User: My target is the toxin ParE3 from Caulobacter vibrioides, and the binder is an antibody Fv. What is the site like?

Target: MGRVIRTRPVSGDLDRVFRDVCENNGVKVASAQLNRIESVFHRLSAFPRLGRDRSDLRPGLRTFSVKPWQVLYRLNGEDVVILRILDGRMNLAAQLGKKT

Starting antibody: VH: EVQLVESGAEVKKPGSSVKVSCKASGGFLSHIEDSWVRQAPGQGLEWMGRIRRTSGSTRYAQKFQGRVTITADESTSTAYMELSSLRSEDTAVYYCARTLSSGNRLVILYWGQGTTVTVSS VL: QSALTQPASVSGSLGQSVTISCTGTSSNIGGGYPVSWYQQHPGKAPNLMIYDSSREPGVSNRFSGSKSGNTASLTISGLQAEDEADYYCSSRDSSGNLVFGGGTKLTVL

This is the structural model for those sequences.
Amino acid sequence: MGRVIRTRPVSGDLDRVFRDVCENNGVKVASAQLNRIESVFHRLSAFPRLGRDRSDLRPGLRTFSVKPWQVLYRLNGEDVVILRILDGRMNLAAQLGKKT
Amino acid sequence: EVQLVESGAEVKKPGSSVKVSCKASGGFLSHIEDSWVRQAPGQGLEWMGRIRRTSGSTRYAQKFQGRVTITADESTSTAYMELSSLRSEDTAVYYCARTLSSGNRLVILYWGQGTTVTVSS
Amino acid sequence: QSALTQPASVSGSLGQSVTISCTGTSSNIGGGYPVSWYQQHPGKAPNLMIYDSSREPGVSNRFSGSKSGNTASLTISGLQAEDEADYYCSSRDSSGNLVFGGGTKLTVL
């Protein structure tokens, strides 16, 4: 079972998720969203290929849905490298700066 | 919904120890700590300390340093607070709490029902 | 002593508004740390009501939180009998400790 490695943008992404949910639904709901996302990190450490292969967007990219969010990650050996947490209701290519 | 269930009321003699348990429904989070807060009769809330389950790291209020030990068992989702060398002024309701700790955020999300500990001779 | 200062009691008549203050220092509220408000009815555990200005689900919009500088405020409008309770503010200090106000007993007249 490999490690979960969070890249620098992930902390900002999680903070945005928290603030957005907290403003609309309170801190308990916001904390629950962080919980849901972080439990996915644990699942991916056990099953690194569980997410969809999205090499069409970026080489080696994988995504896993935690509605309404998408966890973007790649593999480094047995390790899971978390790249971004993005709004899954929006076009991922646009959020990554690519047109589809 | 998260629920915290504490162990039952205790009557203790001065000089003894008490260990209160707190079982929680729900999973493990890096942003959630197990905290303990007490309230003496007619008094306010007093933070005692907390444990981070991810690291086992503890922090105790200075008033309780040396007398309090907070532990957690990940396999049972249970936290424990042990207070030693009990005195009559330790008579209080002891609350367990699940606390969000993330960045500059520190807030109790969920409280247990409270455990009454009475210290008398 | 409490790290945050609250009045020991406040009172108001049914339907009126009251404000409960919570004053800290630059090492907690004044340092930009969020403020939480808990309601405690007699014989019950405290319950989280407000985090800064965000209400928890089920909390009436009669409750509002604000802060400026070293001081946070909980305002309760349209007072009802069930609002009679103890109210505690809480924050984080610069050392990472959880700190509480001394509590305010609200009496509804």

Expert: It is mostly helical, with hydrophobic Leu14, Phe18, Val27 and Leu34 among polar Asp15, Asn35 and Glu38. Antibody residues carry HC or LC for heavy or light chain, and all others are the target's. Numbering is sequential along each chain. Every structure and outcome here is computed, with no binding measurement behind it.

User: What happens with methionine in place of HC Arg105, glutamine in place of HC Tyr110, phenylalanine in place of LC Glu56 and isoleucine in place of LC Pro57?

Expert: The variant ranks far worse than the start, which remains the parent. Originally, HC Arg105 forms a salt bridge with Asp15, HC Tyr110 rests against Lys28, and LC Glu56 hydrogen-bonds to the backbone of Val27 and Lys28. Losing these could matter, but the variant cannot be placed reliably on the target.

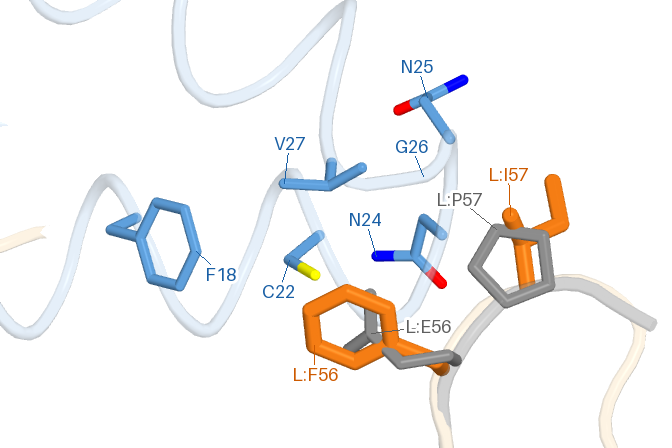
LC Phe56 and Ile57 near target Gly26 and Val27, with the parent overlaid on the new pose: old side chains gray, new orange, target blue. These views use one predicted model apiece and draw its polar contacts as dashes; the discussion ignores those that don't recur across predictions.

User: And alanine in place of HC Leu29?

Expert: The modelled interaction gets stronger, making this the parent. In CDR-H1, leucine lies against Asn35, whereas alanine only grazes Asn35 and Glu38. These contacts don't explain the gain.

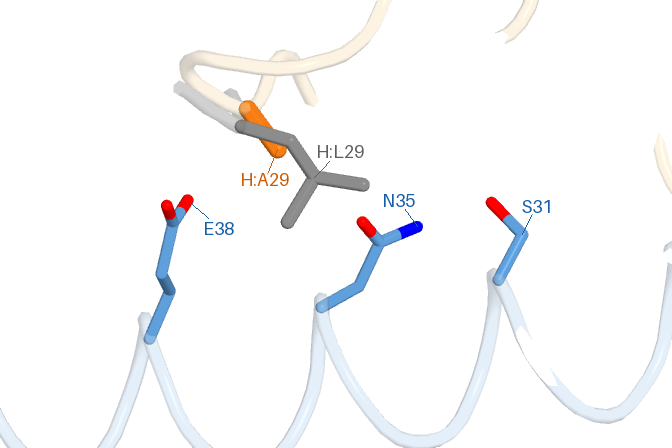
HC Ala29 beside target Asn35 and Glu38.

User: What about leucine in place of HC Ala29, with glutamine in place of LC Glu56?

Expert: It scores far below the parent. Glutamine in CDR-L2 keeps the backbone bond to Val27 but loses the one to Lys28, along with the surrounding packing. A carboxylate probably suits these backbone NH groups better, though the variant also undoes the favorable alanine.

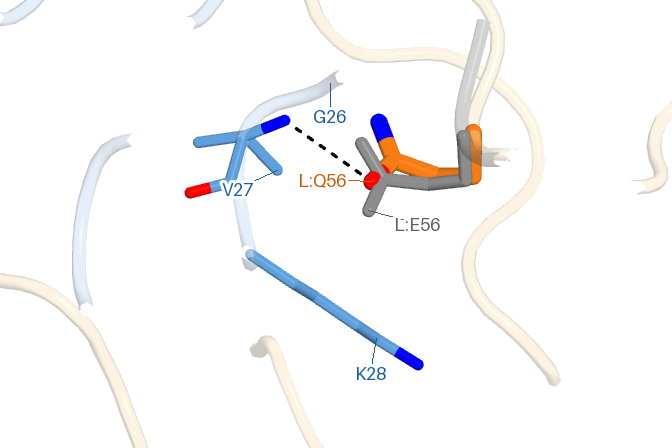
LC Gln56 beside target Gly26, Val27 and Lys28.

User: How about phenylalanine in place of both HC His31 and HC Val107, and lysine in place of both HC Arg52 and HC Asn104?

Expert: This is expected to be a much weaker binder. HC Phe31 retains packing but lacks histidine's hydrogen bond to Asn35. HC Phe107 presses on Phe18 and Val27, while light-chain packing on Cys22 and Lys28 diminishes. Neither lysine holds a contact. The added bulk may shift the fit, but no mutation is isolated.

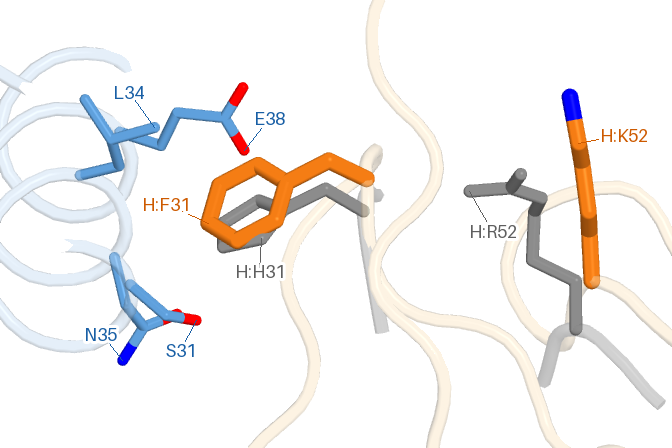
HC Phe31 and Lys52, with target Leu34, Asn35 and Glu38.

User: Arginine in place of HC Ala29?

Expert: It ranks level with the parent, which stays. Arginine merely brushes Asn35, and its neighbors trade some contacts for others.

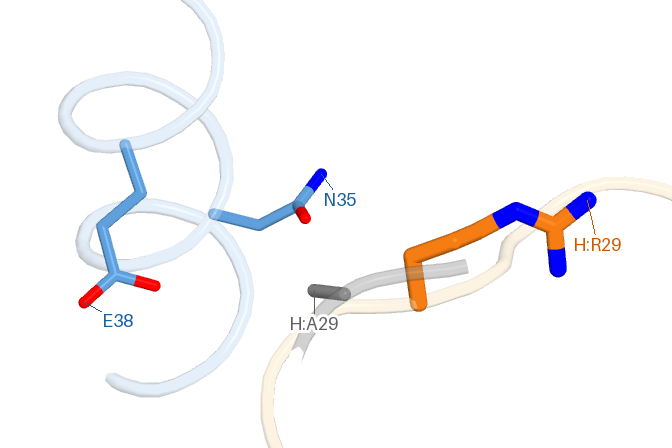
HC Arg29 near target Asn35 and Glu38.

User: Phenylalanine in place of HC Ser102, with arginine in place of HC Asn104?

Expert: The pair is predicted to stabilize the complex, and both carry forward. Serine has no lasting contact, but the new CDR-H3 ring meets Leu14, Asp15, Phe18 and Leu34. Covering this largely hydrophobic patch is a plausible reason, although HC Arg104 could contribute without touching the target.

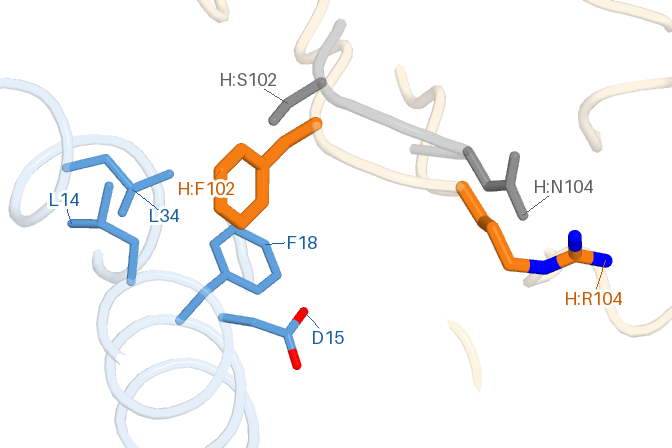
HC Phe102 and Arg104, with target Leu14, Phe18 and Leu34.

User: What of leucine in place of HC Glu33, isoleucine in place of HC Asp34, aspartate in place of HC Ser57 and asparagine in place of LC Ser94?

Expert: This scores slightly above the parent and replaces it. None of these positions steadily touches the target before or after, so contacts leave the small gain unexplained.

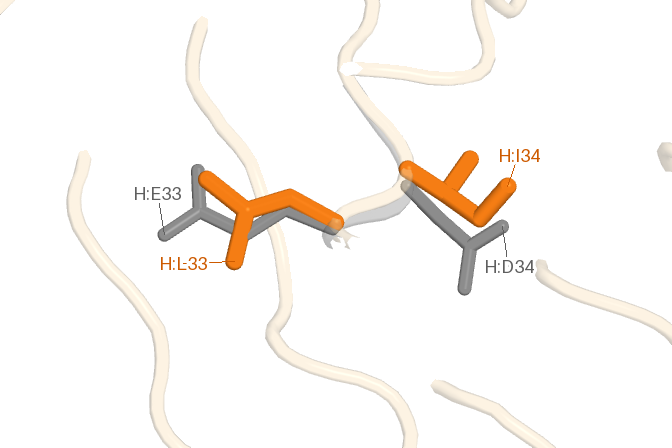
HC Leu33 and Ile34, with no target residue close enough to show.

User: Lysine in place of HC Ala29?

Expert: The modelled interaction is essentially unchanged, so alanine stays. Lysine reaches beyond Asn35 to Glu38, Ser39 and His42, but HC His31 loses its bond to Asn35, perhaps offsetting that.

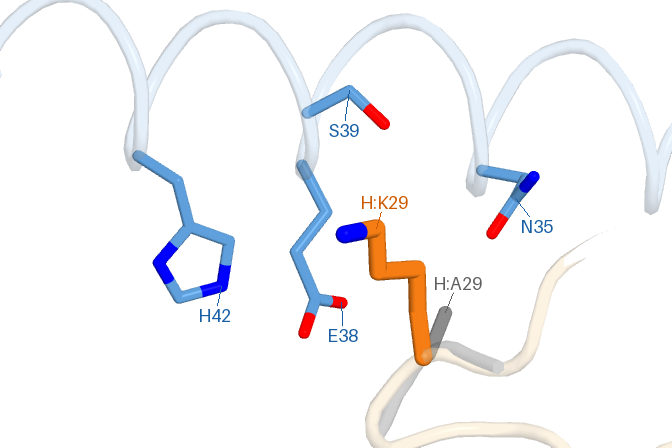
HC Lys29 with target Asn35, Glu38, Ser39 and His42.

User: Suppose there is serine in place of HC Ala29, proline in place of HC Arg53, leucine in place of HC Phe102 and aspartate in place of LC Asn28?

Expert: The variant ranks worse. HC Leu102 keeps Phe18 and Leu34 but misses Leu14 and Asp15, suggesting it covers too little of the patch. HC Ser29 adds a hydrogen bond to Asn35. The other two positions stay off the target, yet could share the blame.

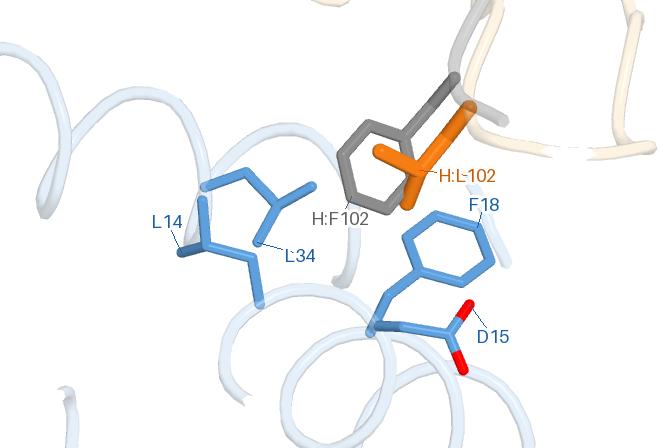
HC Leu102 with target Leu14, Asp15, Phe18 and Leu34.

User: Tyrosine in place of HC His31?

Expert: It scores about the same, and the parent stands. Histidine hydrogen-bonds to target Ser31 and Asn35; tyrosine bonds to Arg6 instead and still leans on Leu34. One polar ring apparently substitutes for another.

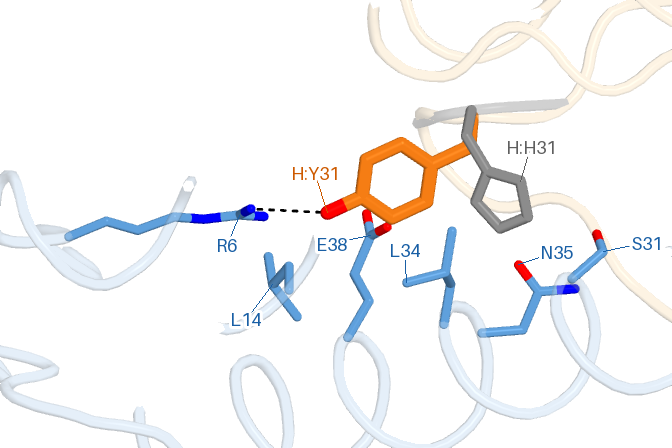
HC Tyr31 with target Arg6, Leu34 and Asn35.

User: Valine in place of HC His31, plus tryptophan in place of HC Phe102?

Expert: Together they are predicted to destabilize the complex. Tryptophan touches the same residues as phenylalanine, but valine loses histidine's contacts, and HC Ser30 no longer bonds to Glu38. That points toward valine without clearing tryptophan.

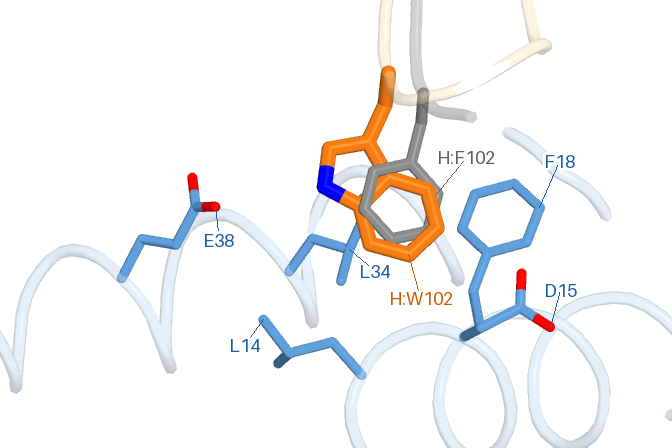
HC Trp102 with target Leu14, Phe18 and Leu34.

User: And phenylalanine in place of HC Ala29, glutamate in place of HC Leu33, serine in place of HC Phe102 and threonine in place of LC Ser53?

Expert: The modelled interaction gets weaker. HC Phe29 adds contact with Glu38, but HC Ser102 vacates the hydrophobic patch, the likeliest cost. The other two mutations make no steady contact.

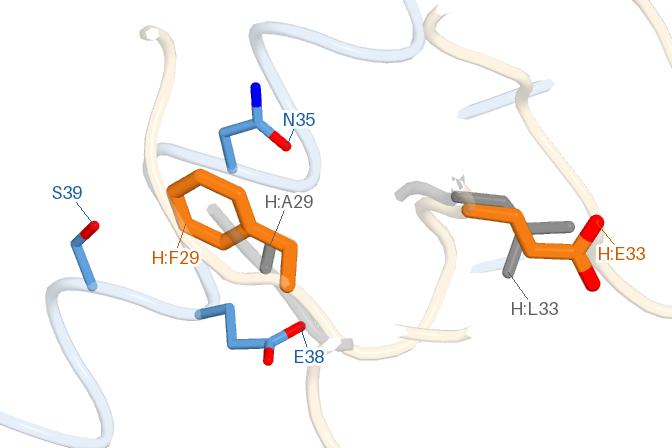
HC Phe29 and Glu33, with target Asn35, Glu38 and Ser39.

User: Leucine in place of HC Ala29, with serine in place of HC Phe102?

Expert: A weaker binder is expected. Leucine reaches Glu38 as well as Asn35, while serine only skims Leu34 where the ring covers the patch. Both reversions may contribute.

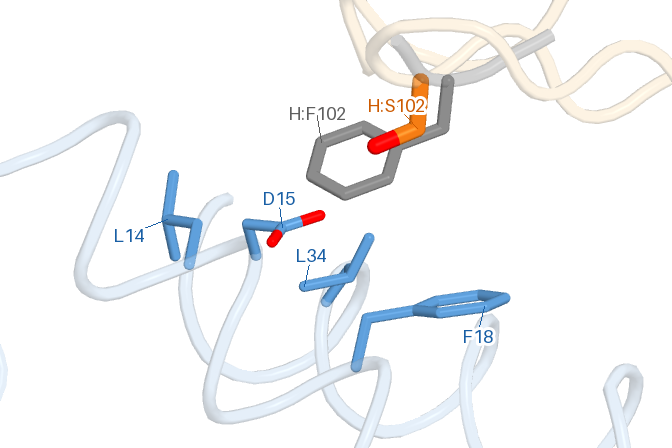
HC Ser102 with target Leu14, Phe18 and Leu34.

User: Proline in place of HC Ala29, with serine in place of LC Pro57?

Expert: The ranking hardly moves, and the parent is kept. HC Pro29 sits against Asn35 as alanine does, and LC residue 57 remains peripheral, just grazing Asn25.

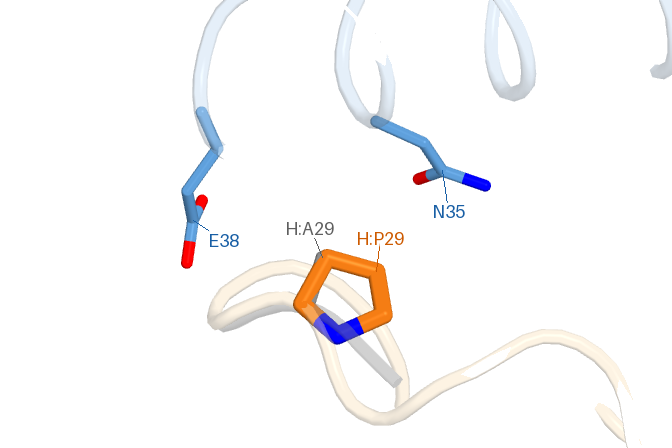
HC Pro29 near target Asn35 and Glu38.

User: Which design comes out best overall?

Expert: The one carrying HC Ala29, Leu33, Ile34, Asp57, Phe102 and Arg104, plus LC Asn94. It ranks far better than the start, with a confidently predicted interface.

Sequence: VH: EVQLVESGAEVKKPGSSVKVSCKASGGFASHILISWVRQAPGQGLEWMGRIRRTSGDTRYAQKFQGRVTITADESTSTAYMELSSLRSEDTAVYYCARTLSFGRRLVILYWGQGTTVTVSS VL: QSALTQPASVSGSLGQSVTISCTGTSSNIGGGYPVSWYQQHPGKAPNLMIYDSSREPGVSNRFSGSKSGNTASLTISGLQAEDEADYYCSSRDNSGNLVFGGGTKLTVL

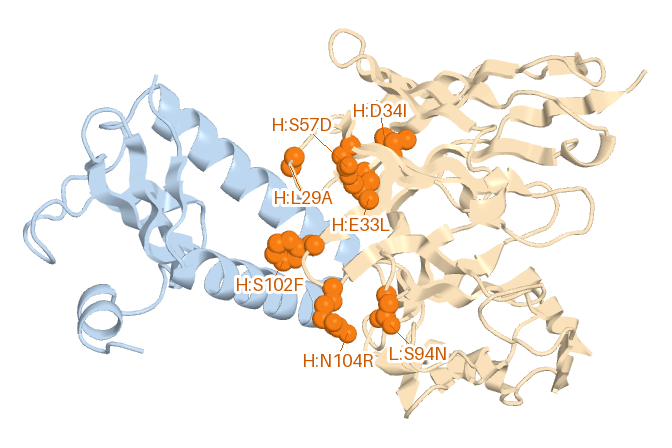
The final complex, target pale blue and antibody pale orange, with side chains changed from the start as orange spheres.

User: So what does this target want from a binder?

Expert: The predictions favor phenylalanine at HC 102, covering Leu14, Phe18 and Leu34, and a hydrogen-bonding ring, histidine or tyrosine, at HC 31. They also support keeping LC Glu56 against the backbone of Val27 and Lys28, and HC Arg105 paired with Asp15, though neither is changed alone. HC Ser30 bonds to Glu38, while HC Leu100, HC Leu109, HC Tyr110 and LC Tyr51 supply packing.

At HC 29, alanine is enough: it outranks leucine, and lysine or arginine adds nothing. Judging from combined mutations, avoid shrinking HC Phe102, putting a nonpolar side chain at HC 31, or removing the charges of LC Glu56 and HC Arg105.